# Substitutions in a minibinder against a bacterial aldolase

The starting design was a 94-residue minibinder directed at 4-hydroxy-4-methyl-2-oxoglutarate aldolase from Bacillota.

Target sequence: MSFKTADLCDEFSEELQVCEIGFQSYGGNRRFSGPIATLQVYEDNVLVRQALETLPAGTVLVVDGGGSKRCALLGDVLGAIAESRGLAGVIINGCARDVADLALQKIGVLAIGSNPLKSKKEGKGKRDVVLEFGGVKWTPGHFVYADEDGVILSPRAL

Starting design: NAILDEIFRRLGERFPLSVQVYLMVQIRRRLRQLGTDSPAAQRELRRIRGAVRSIGDDVALFRRVMAIINPDGGFDPDDIDDEEDQEAVRRLLA

This is the structural model for those sequences.
Amino acid sequence: MSFKTADLCDEFSEELQVCEIGFQSYGGNRRFSGPIATLQVYEDNVLVRQALETLPAGTVLVVDGGGSKRCALLGDVLGAIAESRGLAGVIINGCARDVADLALQKIGVLAIGSNPLKSKKEGKGKRDVVLEFGGVKWTPGHFVYADEDGVILSPRAL
Amino acid sequence: NAILDEIFRRLGERFPLSVQVYLMVQIRRRLRQLGTDSPAAQRELRRIRGAVRSIGDDVALFRRVMAIINPDGGFDPDDIDDEEDQEAVRRLLA
């Protein structure tokens, strides 16, 4: 069903958190929503790939990369995995790469920037934890709504 | 693009995820090189669609698709950057 984050805020503002990060949109879908799954990683994308390979269709994967701009956590290969498995999107407190190719994929991809360097593959990080970035808390199983105006979080589907 | 959607669906029915994803990525990179909406890109898409509809052998299909998107020749599994993709492709071609 179609939504606008501004309309959702007008109706539900006291139930919502509004993320303060001005993300760049790199994916082919500017508007996307779904239940969230969370990862906490630092310059290492092994768990990002594993999550994309296993999460249910419709999920938005939220990756706290610590805000690192020194490498990318997601490129067009991982984007294609997410697309093929029907994920709604990926939101990254960190960077993406292959952005011209990501733009062709039917998924949402939000990141704080781009960087052409790939991340490490040591397998470090945590899955299914509450994340804190962008002035909001990202709780596994809560819901995200993203469009051109911003990113909002709800404890329930709206 | 209905042609591209059909190609990706049929590739997903034939190949394990790693090989499917590799092919999807290579096809899209090629289309971007040609100009995504260009006549050349559309011609290559129709040729790829023909291959996925008609070729029953998976190795032959993979090789045909790679030949279409690399007209100058020279697909070599050793040149695949991602180790998991390289292993998956080598396993297919073994």

The binder lay with its second helix across the target, presenting Leu17, Val21, Val25, Arg28, Arg29 and Arg32. On the flanks, its Asp5 paired with target Lys106, and its Asp82, Glu84 and Asp85 with target Arg49.

All structures and effects described here were computed, not measured by experiment. Each design carried one binder substitution and was compared with the reference, the best design up to that point.

## Gln20Asp

Gln20, in helix 2, grazed target Ser84. When aspartate was introduced, the predicted complex was about as tight as before. Asp20 formed a hydrogen bond to Ser84, which may have gained little over bonding to water. The reference stood.

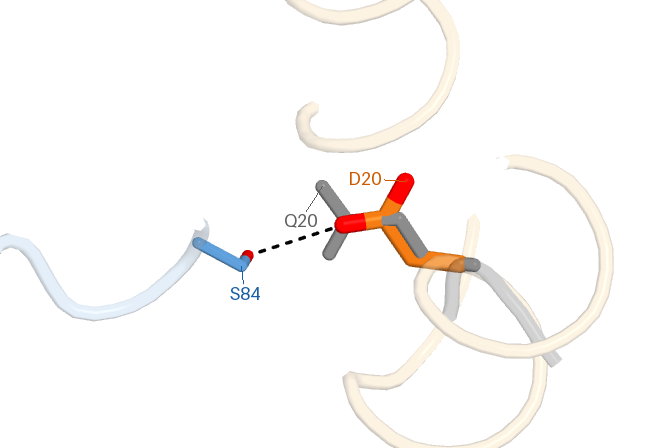
Gln20Asp beside target Ser84, with the old side chain in gray, the new one in orange and target residues in blue. In every panel, a dashed line is a polar contact in that particular model; the text counts only contacts that most of the models share.

## Val21Lys

Val21, in helix 2, rested on target Ala80 and Ile81. The binder with lysine was a far weaker predicted hit and was dropped. It had no reliable pose, probably because a long, charged side chain fitted poorly against this nonpolar patch.

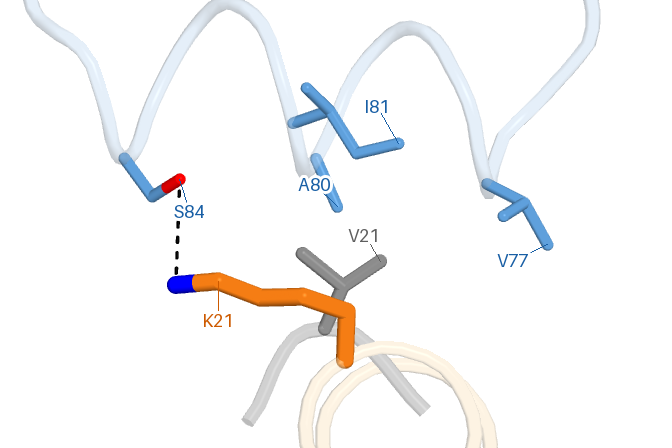
Val21Lys with target Val77, Ala80, Ile81 and Ser84.

## Leu17Tyr

Leu17, early in helix 2, lay against target Arg85. Tyrosine here was predicted to weaken binding greatly and was rejected. No convincing complex emerged, so the site may have lacked room for the ring with its hydroxyl.

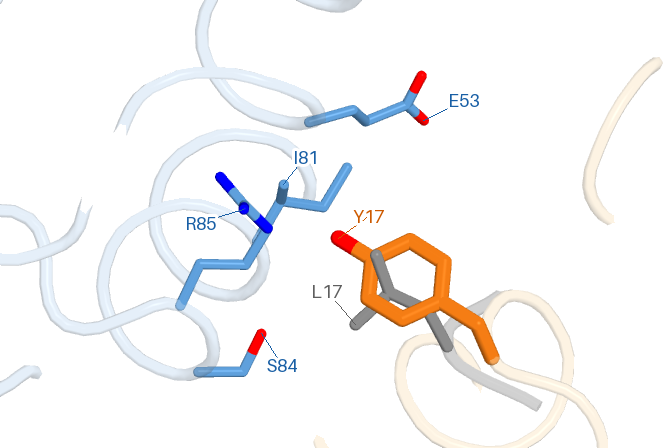
Leu17Tyr with target Glu53, Ile81, Ser84 and Arg85.

## Arg28Phe

Arg28, in helix 2, formed a salt bridge with target Glu83 and leaned on Leu104 and Gln105. With phenylalanine, the modelled complex was about equally tight, and the reference stood. The ring kept the latter two contacts, while binder Met24 settled onto target Ala80 and Ser84. Added packing apparently offset the lost salt bridge.

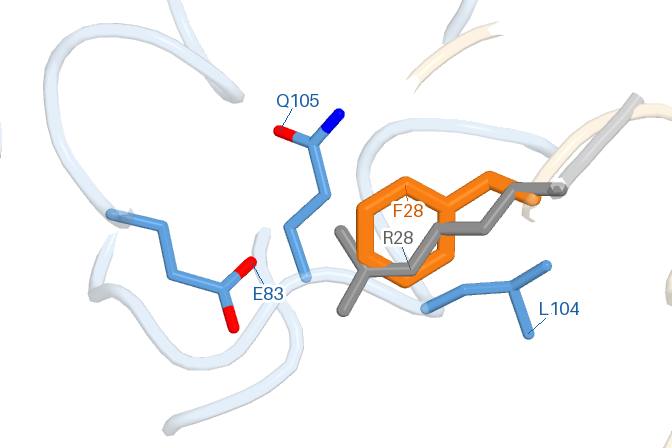
Arg28Phe with target Glu83, Leu104 and Gln105.

## Gln20Arg

Gln20 made only its glancing contact with target Ser84. The arginine variant was a much weaker predicted hit and was discarded. Its placement was uncertain. The old contact was too slight to explain this, but arginine's length or positive charge may have interfered.

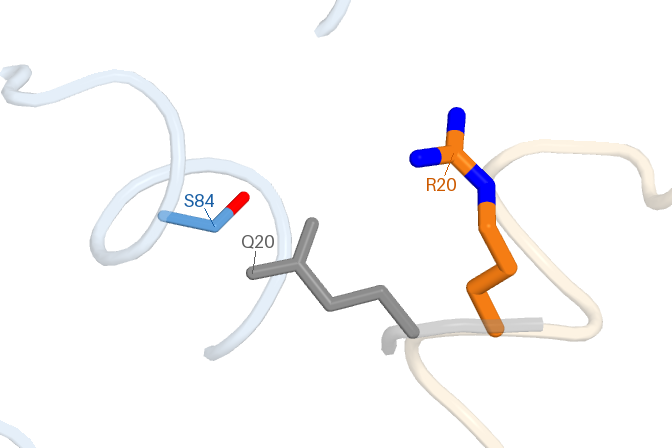
Gln20Arg beside target Ser84.

## Arg28Tyr

Tyrosine replaced the arginine that contacted target Glu83, Leu104 and Gln105. This substitution was predicted to strengthen binding greatly, and the design became the reference.

Tyr28 packed against all three residues and hydrogen-bonded to Glu83. Binder Met24 also met target Ala80 and Glu83, and binder Gln20 bonded to Ser84. Since phenylalanine had brought no gain, the hydroxyl was probably decisive, giving Glu83 a polar partner while the ring supplied packing.

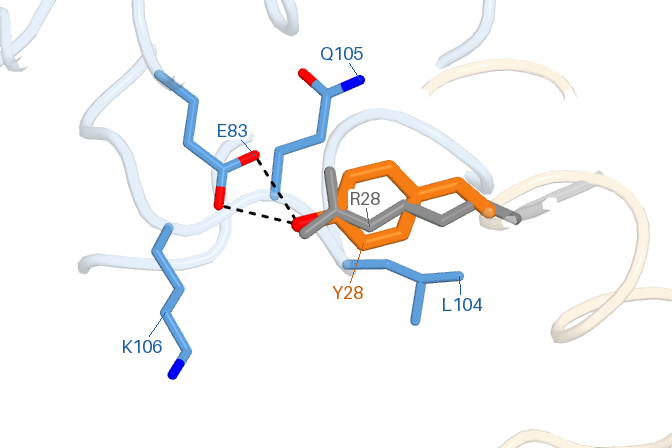
Arg28Tyr with target Glu83, Leu104, Gln105 and Lys106.

## Asp82Arg

Binder Asp82, in a loop, formed a salt bridge with target Arg49. When its charge was reversed, predicted binding hardly changed, and the reference stood. Arg82 sat near the like charge of Arg49 but reached target Val77. That packing, or the other acids nearby, may have cushioned the change.

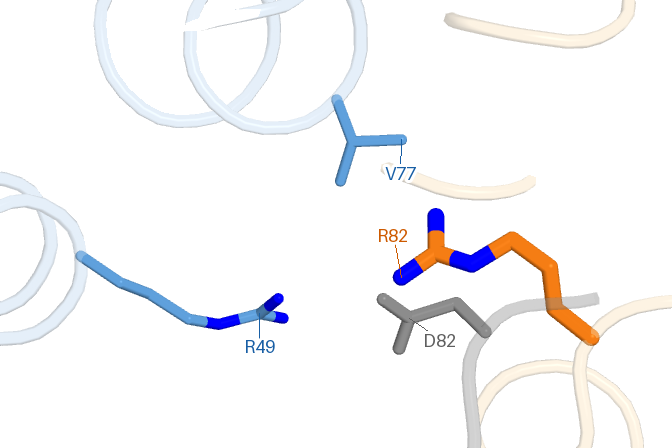
Asp82Arg with target Arg49 and Val77.

## Gln20Ala

In the reference, Gln20 hydrogen-bonded to target Ser84. The alanine variant was a comparable predicted hit and was not kept. Ala20 made no lasting contact, suggesting that the bond had contributed little.

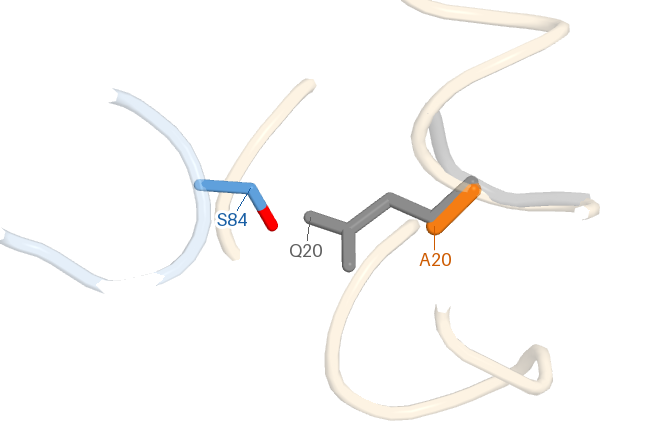
Gln20Ala beside target Ser84.

## Val21Phe

Phenylalanine replaced the valine lying on target Ala80 and Ile81. It was predicted to weaken binding sharply and was rejected. As with lysine, no dependable pose was found. Both residues are larger than valine, which pointed to limited space.

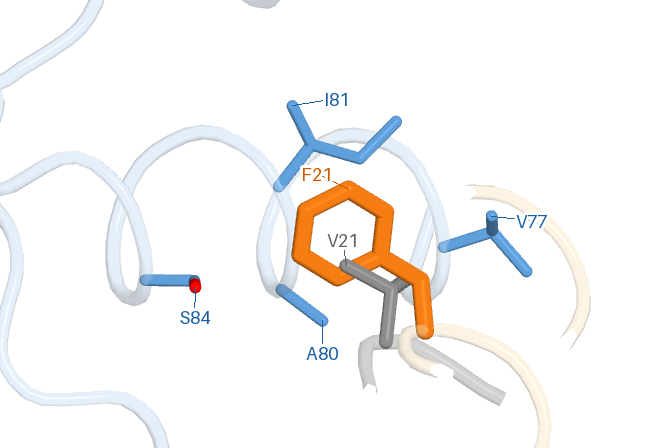
Val21Phe with target Val77, Ala80, Ile81 and Ser84.

## Leu17Phe

Leu17 still leaned on target Arg85. With phenylalanine, the modelled complex was about as tight as the reference, which was retained. Phe17 touched Ile81, Ser84 and Arg85, but binder Val21 lost Ala80, and Met24 lost Ala80 and Glu83. These changes seemed to cancel. Tyrosine's earlier penalty may thus have come from its hydroxyl, although it was tested in a different reference.

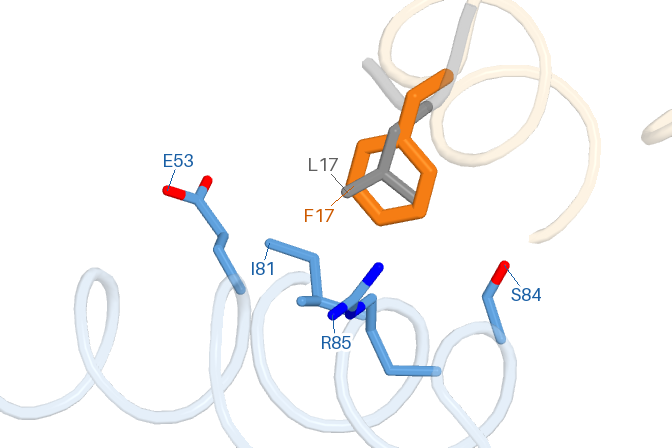
Leu17Phe with target Glu53, Ile81, Ser84 and Arg85.

## Tyr28Pro

Tyr28 bonded to target Glu83 and packed against it, Leu104 and Gln105. The proline variant was a far weaker predicted hit and was dropped. It could not be placed with confidence. Proline removed the ring and hydroxyl and probably distorted helix 2, since it lacks the backbone NH needed within a helix.

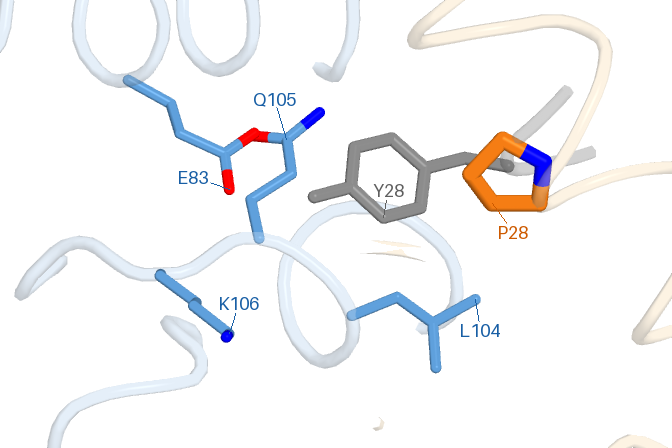
Tyr28Pro with target Glu83, Leu104, Gln105 and Lys106.

## Val25Ile

Val25, in helix 2, sat on target Asp76 and Val77. Isoleucine was predicted to leave binding essentially as it was and was not adopted. Ile25 also reached Ala80, while binder Arg32 shifted its packing from target Ala100 and Asp101 to Leu104. The extra carbon was evidently accommodated without net benefit.

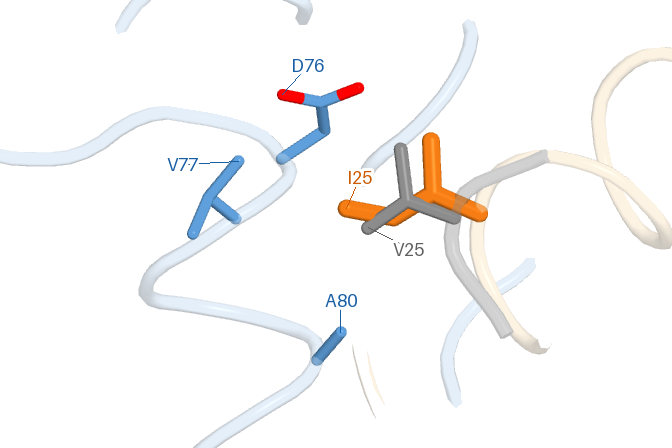
Val25Ile with target Asp76, Val77 and Ala80.

## Thr36Pro

Thr36, in the loop after helix 2, touched target Leu104. When proline was introduced, the predicted complex was tighter, and this design became the reference. Pro36 kept the same contact, and binder Glu84 stopped packing on target Arg49. Neither explained the gain, though proline may have stiffened the loop in a useful conformation.

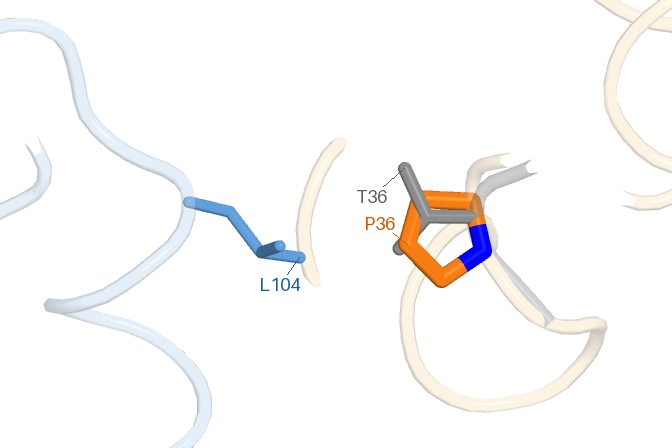
Thr36Pro beside target Leu104.

## Tyr28Arg

Arginine was restored in place of the tyrosine contacting target Glu83, Leu104 and Gln105. This binder was a much weaker predicted hit, so tyrosine stayed. Arg28 regained its salt bridge and bonded to the Leu104 backbone, but binder Met24 lost Ala80 and Glu83, and Pro36 lost Leu104. The polar bonds apparently could not replace the packing at and around tyrosine.

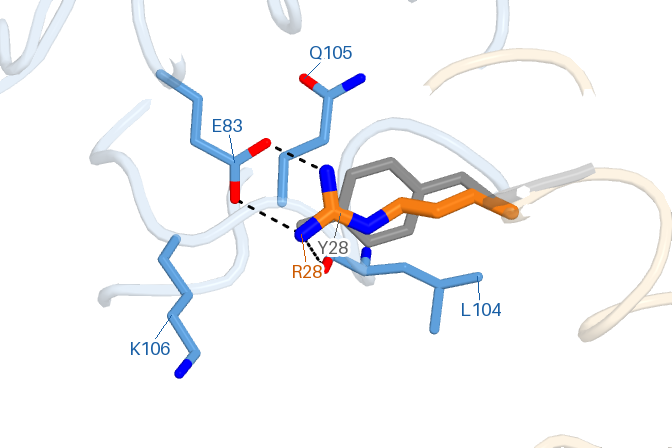
Tyr28Arg with target Glu83, Leu104, Gln105 and Lys106.

## Arg32Leu

Arg32, late in helix 2, packed on target Ala100 and Asp101 and formed a salt bridge with the latter. Leucine left predicted binding much the same, and the reference stood. Leu32 lay against Ala100 and Leu104, so nonpolar contact seemed a fair exchange for the charge pair.

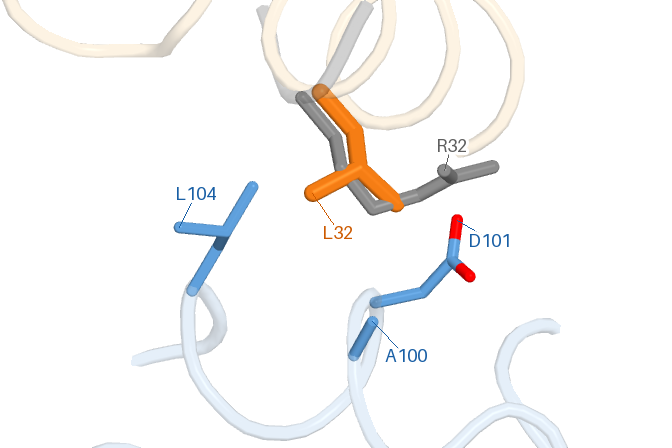
Arg32Leu with target Ala100, Asp101 and Leu104.

## Ser18Gln

Ser18, in helix 2, had no persistent contact with the target. With glutamine, the modelled complex was tighter, and the substitution was kept. Gln18 only brushed target Arg49, too little to explain the gain. Glutamine's greater preference for helices may have helped.

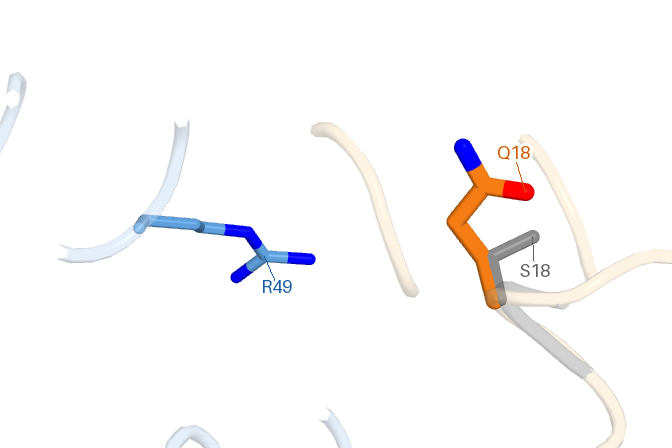
Ser18Gln beside target Arg49.

## The resulting design

The best design combined Ser18Gln, Arg28Tyr and Thr36Pro. Its interface was modelled with confidence, and its predicted binding was far stronger than at the start.

Final sequence: NAILDEIFRRLGERFPLQVQVYLMVQIYRRLRQLGPDSPAAQRELRRIRGAVRSIGDDVALFRRVMAIINPDGGFDPDDIDDEEDQEAVRRLLA

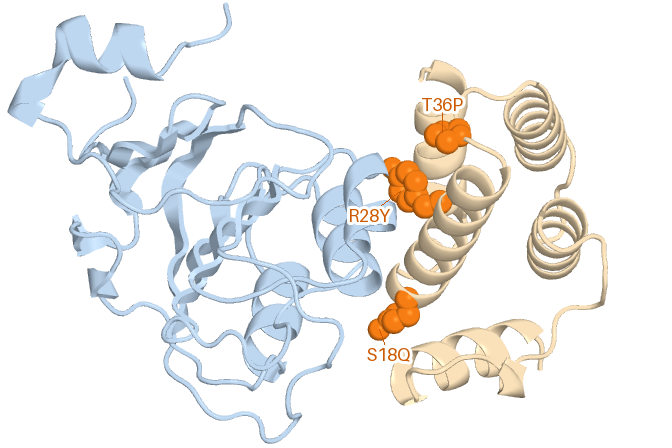
The final complex, with the target in pale blue, the binder in pale orange and side chains that differ from the start as orange spheres.

## What the target asks of a binder

The predictions favored an unbroken helix laid across target residues 76 to 85 and reaching Leu104. The clearest preference was for tyrosine at binder position 28, which combined packing on Leu104 and Gln105 with a hydrogen bond to Glu83. Position 21 favored compact valine against Ala80 and Ile81, with Met24 packing alongside. Position 25 accepted valine or isoleucine, and position 17 leucine or phenylalanine. Glutamine at 18 and proline at loop position 36 helped for less certain reasons.

The charge pairs at binder positions 32 and 82 were individually replaceable in the models, as was the hydrogen bond at 20, while the salt bridges of Asp5, Arg29 and Asp85 went untested. The predictions argued against lysine or phenylalanine at 21, tyrosine at 17, arginine at 20, and proline or a return to arginine at 28.